Antibody variants against a VOC family protein from Parasphingorhabdus

The starting design is an antibody Fv that sits across two helical stretches and an adjoining loop of its target, a VOC family protein from Parasphingorhabdus. All structures and binding outcomes described here are computed, and none comes from an assay.

Target sequence: MITGLHHVQLAMPEAGEEQAREFYSELLDIPERTKPATLQANGGCWFEKEQVRVHLGIERDFRPAKKAHPAFQASDFHNLMEKLKNAGYRIQSAEPVDHHSRFFVNDPFGNRIEFINAESEF

Starting design: VH: QVQLVQSGAEVKKPGASVKVSCKASGYKFTLRRINWVRQAPRQGLEWMGMIDVLLDETRYAQKFKDRVTMTRDTSTSTVYMELSSLRSEDTAVYYCARLFMSSDEDGSDYWGQGTLVTVSS VL: DIVMTQTPLSLSVTPGQPASISCRSSESLKEIAGLTFFYWYLHKPGQPPQLLIYLVSNRASGVPDRFSGSGSGTDFTLKISRVEAEDVGVYYCMQDEDFTITFGGGTKVEIK

HC and LC mark the antibody's heavy and light chains, and numbering is sequential along each chain. CDR-H1 faces the acidic target residues Glu22 and Glu26, while CDR-H2 rests on the target loop at Gly88 and Tyr89. CDR-H3 and CDR-L1 lie along the target helix spanning Phe77 to Ala87. In CDR-L3, LC Asp96 and LC Asp98 form salt bridges with target Lys85 and Arg90, respectively. Each variant is compared with the parent sequence, meaning the best design up to that point.

The first variant is HC Leu31→Tyr/HC Leu54→Lys. HC Leu31 lies against target Glu26 and Leu27, and HC Leu54 against target Glu22 and Tyr89. The predicted effect is negative. No reliable pose emerges, so the new contacts are unknown. One or both sites may prefer a nonpolar side chain despite the nearby acids.

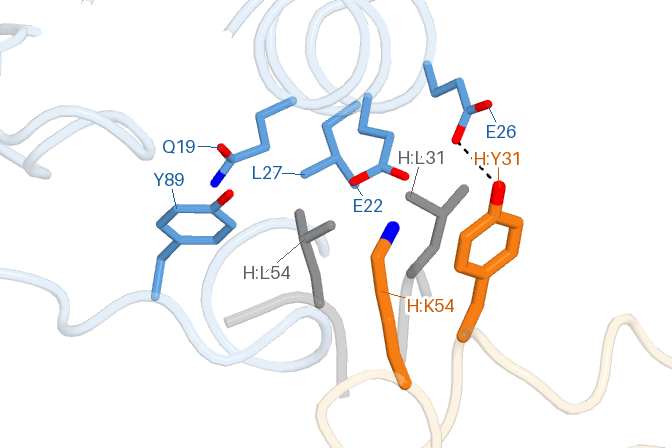
HC Leu31→Tyr/HC Leu54→Lys is shown with old side chains in gray, new ones in orange, and target residues, including Glu22, Glu26, Leu27 and Tyr89, in blue. Throughout, dashed lines are the polar contacts of just the one model drawn; the text follows the consensus of the predictions, so the two can differ.

HC Leu55→Val/HC Ser102→Asp changes a leucine touching target Tyr89 and Pro108, and a serine that hydrogen-bonds to target Glu82 through both backbone and side chain. The calculation strongly disfavors the pair and cannot place the antibody with confidence. Aspartate would probably repel target Glu82, and valine may fit the loop poorly, but their shares of the loss are unknown.

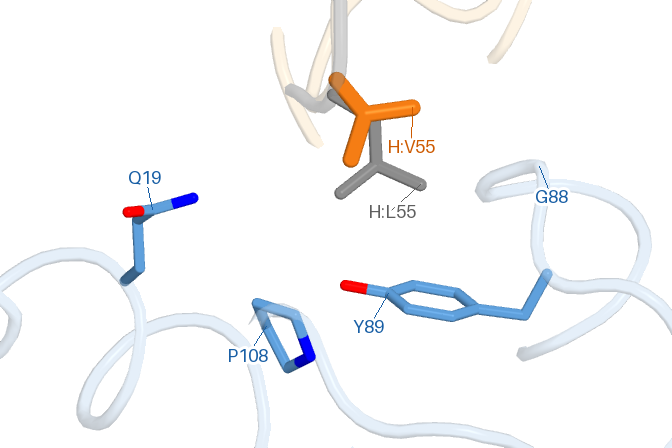
HC Leu55→Val is shown with target Gln19, Gly88, Tyr89 and Pro108.

In HC Arg33→Asn/HC Ser102→Gln, the serine bonded to target Glu82 changes along with an arginine that sits near the like-charged target Lys85 and shares a backbone hydrogen bond with target Asn86. The predicted effect is strongly negative, and the binding geometry is uncertain. Any relief of charge repulsion appears to be outweighed, perhaps because glutamine is too long for the serine's place or because the arginine supports the interface.

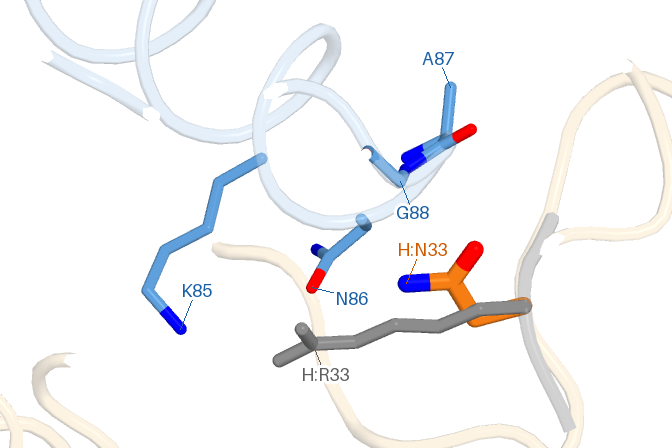
HC Arg33→Asn appears beside target Lys85, Asn86, Ala87 and Gly88.

HC Leu55→Thr alters only the leucine resting on target Tyr89 and Pro108. It is disfavored by the calculation. There is no dependable pose to inspect, but threonine is shorter, more polar and branched at the beta carbon, next to the backbone, so it plausibly covers this surface less well.

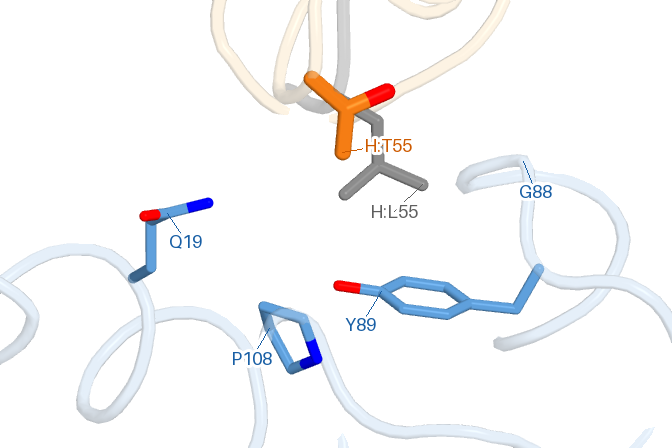
HC Leu55→Thr is laid onto the parent's pose, near target Gly88, Tyr89 and Pro108.

HC Thr30→Lys replaces a CDR-H1 threonine that hydrogen-bonds to target Glu22. The predicted effect is strongly positive, and the variant becomes the parent sequence. Lysine forms a salt bridge with the same glutamate, and the surrounding packing adjusts. HC Arg33 settles against target Asn86 and HC Leu55 against target Gly88, while HC Lys28, HC Leu31 and HC Arg32 lose packing against target Glu26, Leu27 and Asn86, respectively. The charge pairing may help, though the gain could also come from removing threonine and letting the loop resettle.

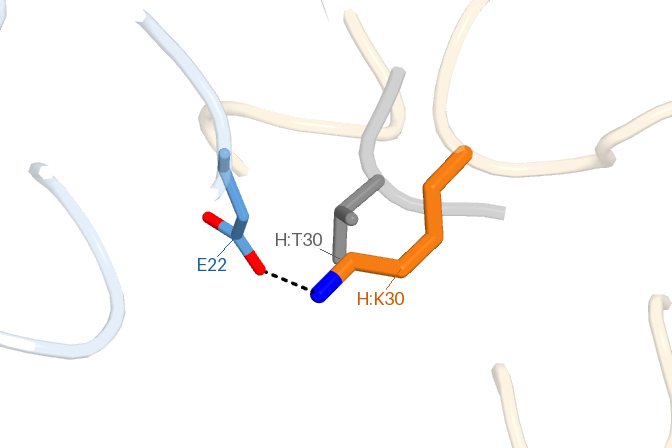
HC Thr30→Lys is shown with target Glu22.

Next is HC Leu31→Phe/LC Ile32→Tyr. In the parent, HC Leu31 only grazes target Glu26, Leu27, Asn86 and Ala87, while LC Ile32 contacts target Met81 and Ile91. The calculation favors this variant, and both replacements are carried forward. The phenylalanine lies against target Glu22, Glu26 and Leu27, and the tyrosine keeps the isoleucine's partners while reaching target Ser93. Both rings appear to fill space left open by smaller side chains, although neither can be credited alone.

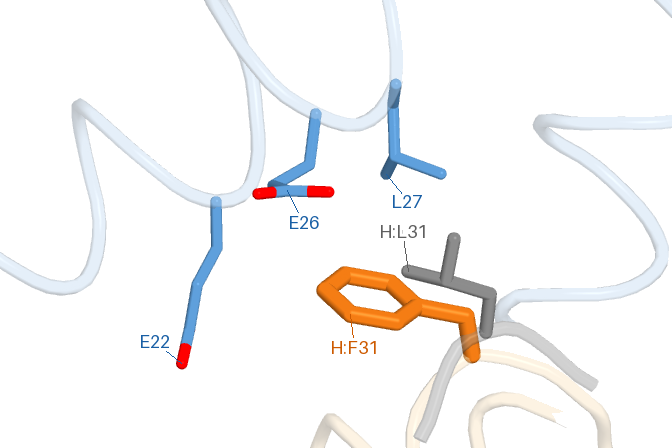
HC Leu31→Phe is drawn with target Glu22, Glu26 and Leu27.

HC Phe31→Tyr/LC Ala33→Gly adds a hydroxyl to the ring on target Glu22, Glu26 and Leu27. It also trims an alanine that touches target Phe77 and Met81 and hydrogen-bonds through its backbone to target His78. The predicted effect is large and negative. The antibody shifts, neither new residue holds a steady contact, and LC Tyr32 and LC Leu35 both lose target Met81. The hydroxyl may be costly to bury, or glycine may loosen CDR-L1 by removing a well-placed methyl group.

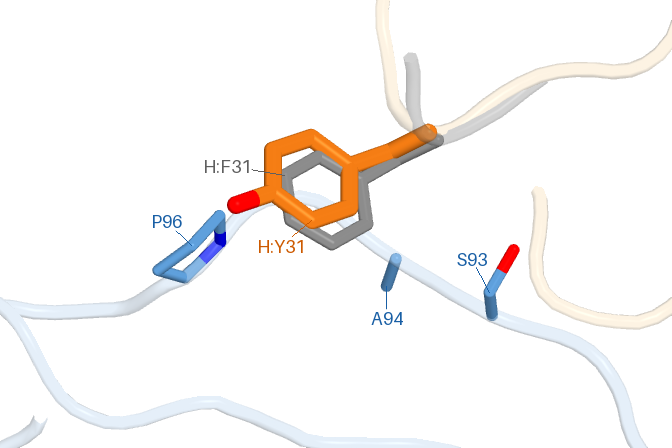
HC Phe31→Tyr is shown with the parent antibody laid onto the variant's pose, alongside target Ser93, Ala94 and Pro96.

HC Arg33→Glu/LC Asp98→Tyr changes two charged residues. The arginine contacts target Asn86 and, despite their like charges, hydrogen-bonds to the backbone of target Lys85. The aspartate pairs with target Arg90. This variant is strongly disfavored and yields no trustworthy pose. Glutamate might seem a natural neighbor for lysine, but it cannot donate the arginine's side-chain hydrogen bond, and tyrosine cannot preserve the aspartate's salt bridge. Either loss could explain the result.

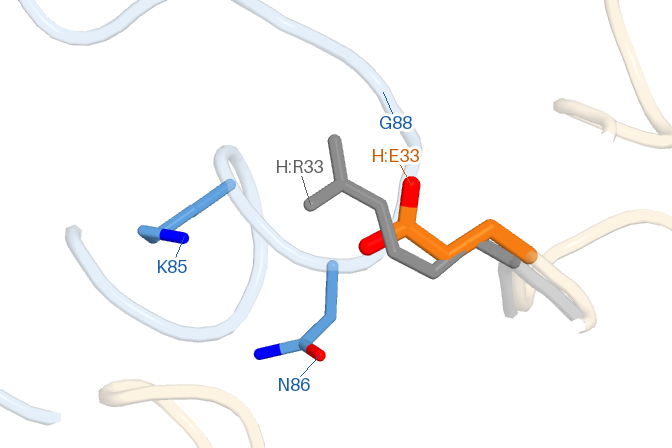
HC Arg33→Glu is laid onto the parent's pose, next to target Lys85, Asn86 and Gly88.

LC Phe99→Met exchanges a CDR-L3 ring that leans on target Arg90. The predicted effect is neutral, so the parent sequence stays. Methionine touches the same arginine, suggesting that a flexible hydrophobic chain can serve here about as well as a ring.

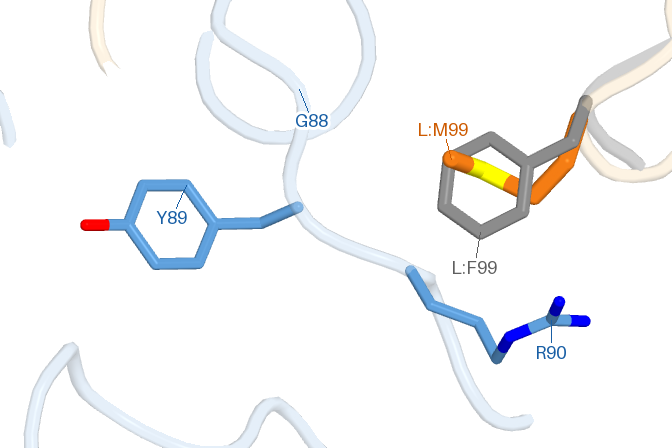
LC Phe99→Met appears with target Gly88, Tyr89 and Arg90.

HC Leu54→Val shortens a CDR-H2 residue that touches target Glu22 in the parent. The calculation strongly disfavors it and finds no convincing placement. Since this is a single replacement and both residues are hydrophobic, shape is the likely issue: valine may lack the reach, or its beta branch may disturb the loop.

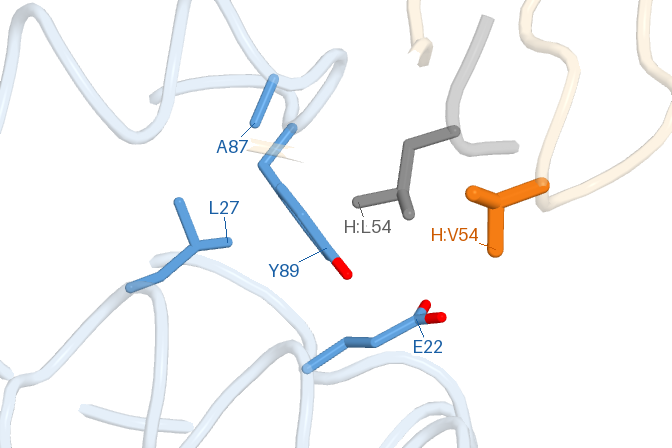
HC Leu54→Val is shown among target Glu22, Leu27, Ala87 and Tyr89.

In HC Asp52→Ile/HC Leu55→Phe, both original residues touch target Gly88, and the leucine also meets target Tyr89. The predicted effect is positive, and both replacements join the parent sequence. The new side chains keep those partners. Nearby, HC Leu54 moves from target Glu22 to Tyr89, LC Phe99 gains target Gly88, and HC Arg33 trades its hydrogen bond to the target Lys85 backbone for one to target Asn86. Glycine leaves the target's backbone exposed, and broader nonpolar cover may suit it, though the two contributions cannot be separated.

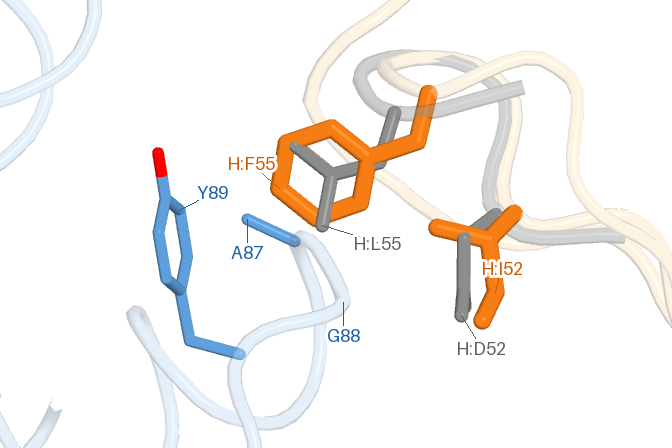
HC Asp52→Ile/HC Leu55→Phe is drawn with target Ala87, Gly88 and Tyr89.

HC Phe55→Ile/LC Ile101→Pro changes the ring on target Gly88 and Tyr89 together with a CDR-L3 residue that has no consistent target contact. A strongly negative effect is predicted. Neither new residue engages the target steadily. HC Lys30 takes over the salt bridge to target Glu26 from HC Lys28, HC Arg33 returns to the target Lys85 backbone, and HC Met101 loses target Glu82 as HC Ser103 bonds to it. Isoleucine is beta-branched, like the valine and threonine tried at HC position 55, which suggests a shared misfit. Proline may also distort CDR-L3.

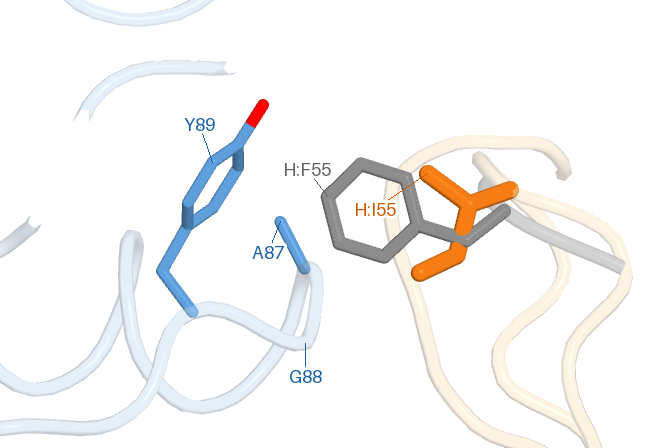
HC Phe55→Ile appears beside target Ala87, Gly88 and Tyr89.

HC Lys30→Asn/LC Glu97→Asp replaces the lysine paired with target Glu22 and a glutamate that only brushes target Lys85. The calculation shows no clear preference, and the parent sequence is retained. The aspartate remains marginal and the asparagine makes no lasting contact, while HC Arg33 loses a hydrogen bond to target Asn86 and LC Phe99 loses target Tyr89. The contacts do not explain why this costs so little. The earlier gain at HC position 30 may owe more to removing threonine than to the salt bridge, unless the LC replacement compensates.

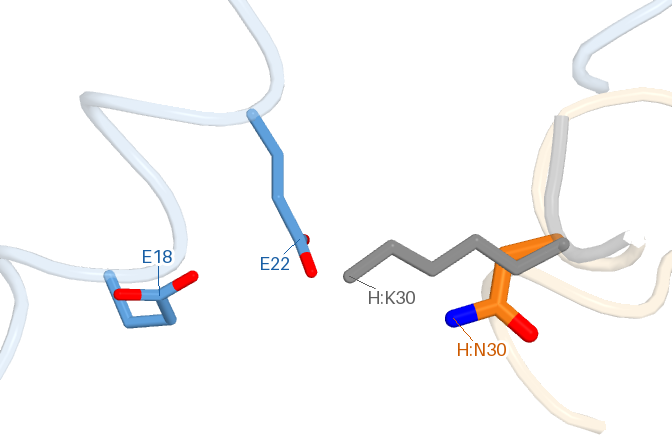
HC Lys30→Asn is shown with target Glu18 and Glu22.

HC Phe55→Met puts an unbranched chain in place of the ring covering target Gly88 and Tyr89. The predicted effect is negligible, and phenylalanine stays. Methionine keeps both contacts, so the position probably needs nonpolar reach more than aromaticity.

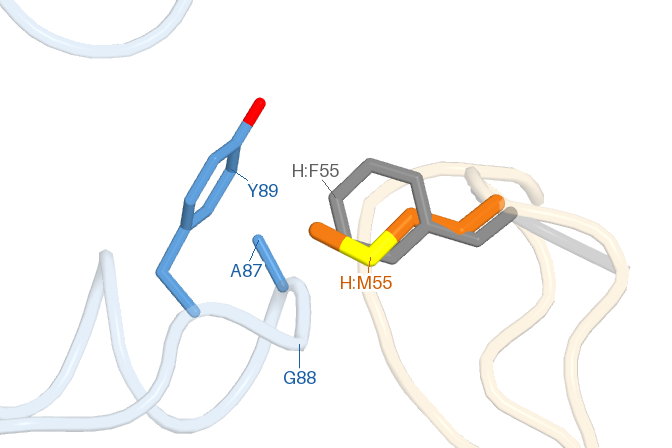
HC Phe55→Met is drawn with target Ala87, Gly88 and Tyr89.

The best design overall carries HC Thr30→Lys/HC Leu31→Phe/HC Asp52→Ile/HC Leu55→Phe/LC Ile32→Tyr. The calculation strongly favors it over the starting design and models its interface with confidence.

Final design: VH: QVQLVQSGAEVKKPGASVKVSCKASGYKFKFRRINWVRQAPRQGLEWMGMIIVLFDETRYAQKFKDRVTMTRDTSTSTVYMELSSLRSEDTAVYYCARLFMSSDEDGSDYWGQGTLVTVSS VL: DIVMTQTPLSLSVTPGQPASISCRSSESLKEYAGLTFFYWYLHKPGQPPQLLIYLVSNRASGVPDRFSGSGSGTDFTLKISRVEAEDVGVYYCMQDEDFTITFGGGTKVEIK

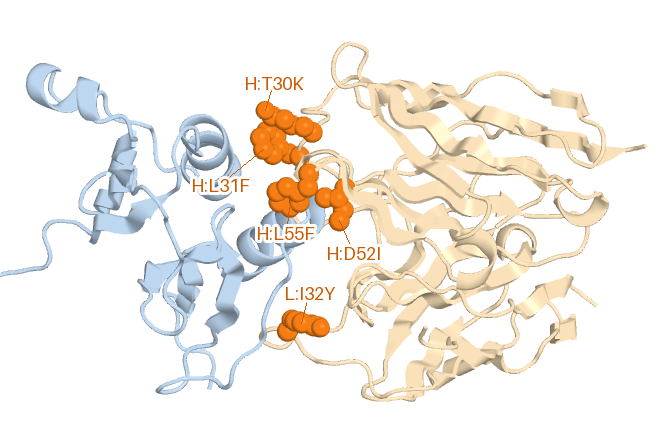
The whole final complex is shown with the target in pale blue, the antibody in pale orange, and side chains that differ from the start as orange spheres.

Against this target, the predictions favor hydrophobic cover over the loop at target Gly88 and Tyr89, supplied by HC Ile52, HC Leu54, and phenylalanine or methionine at HC position 55 and LC position 99. They also favor HC Phe31 against target Glu22, Glu26 and Leu27, in combination with LC Tyr32 against target Met81, Ile91 and Ser93. At HC position 30, lysine is much preferred to threonine, although its salt bridge appears dispensable.

The favored designs keep a polar network around this packing: HC Ser102 with target Glu82, HC Arg33 with target Asn86, LC Asp96 with target Lys85, and LC Asp98 with target Arg90. The clearest predicted liability is a beta-branched residue at HC position 54 or 55. On the weaker evidence of paired replacements, the predictions also argue against tyrosine at HC position 31, lysine at HC position 54, glycine at LC position 33, proline at LC position 101, a larger or acidic substitute for HC Ser102, and giving up HC Arg33 or LC Asp98.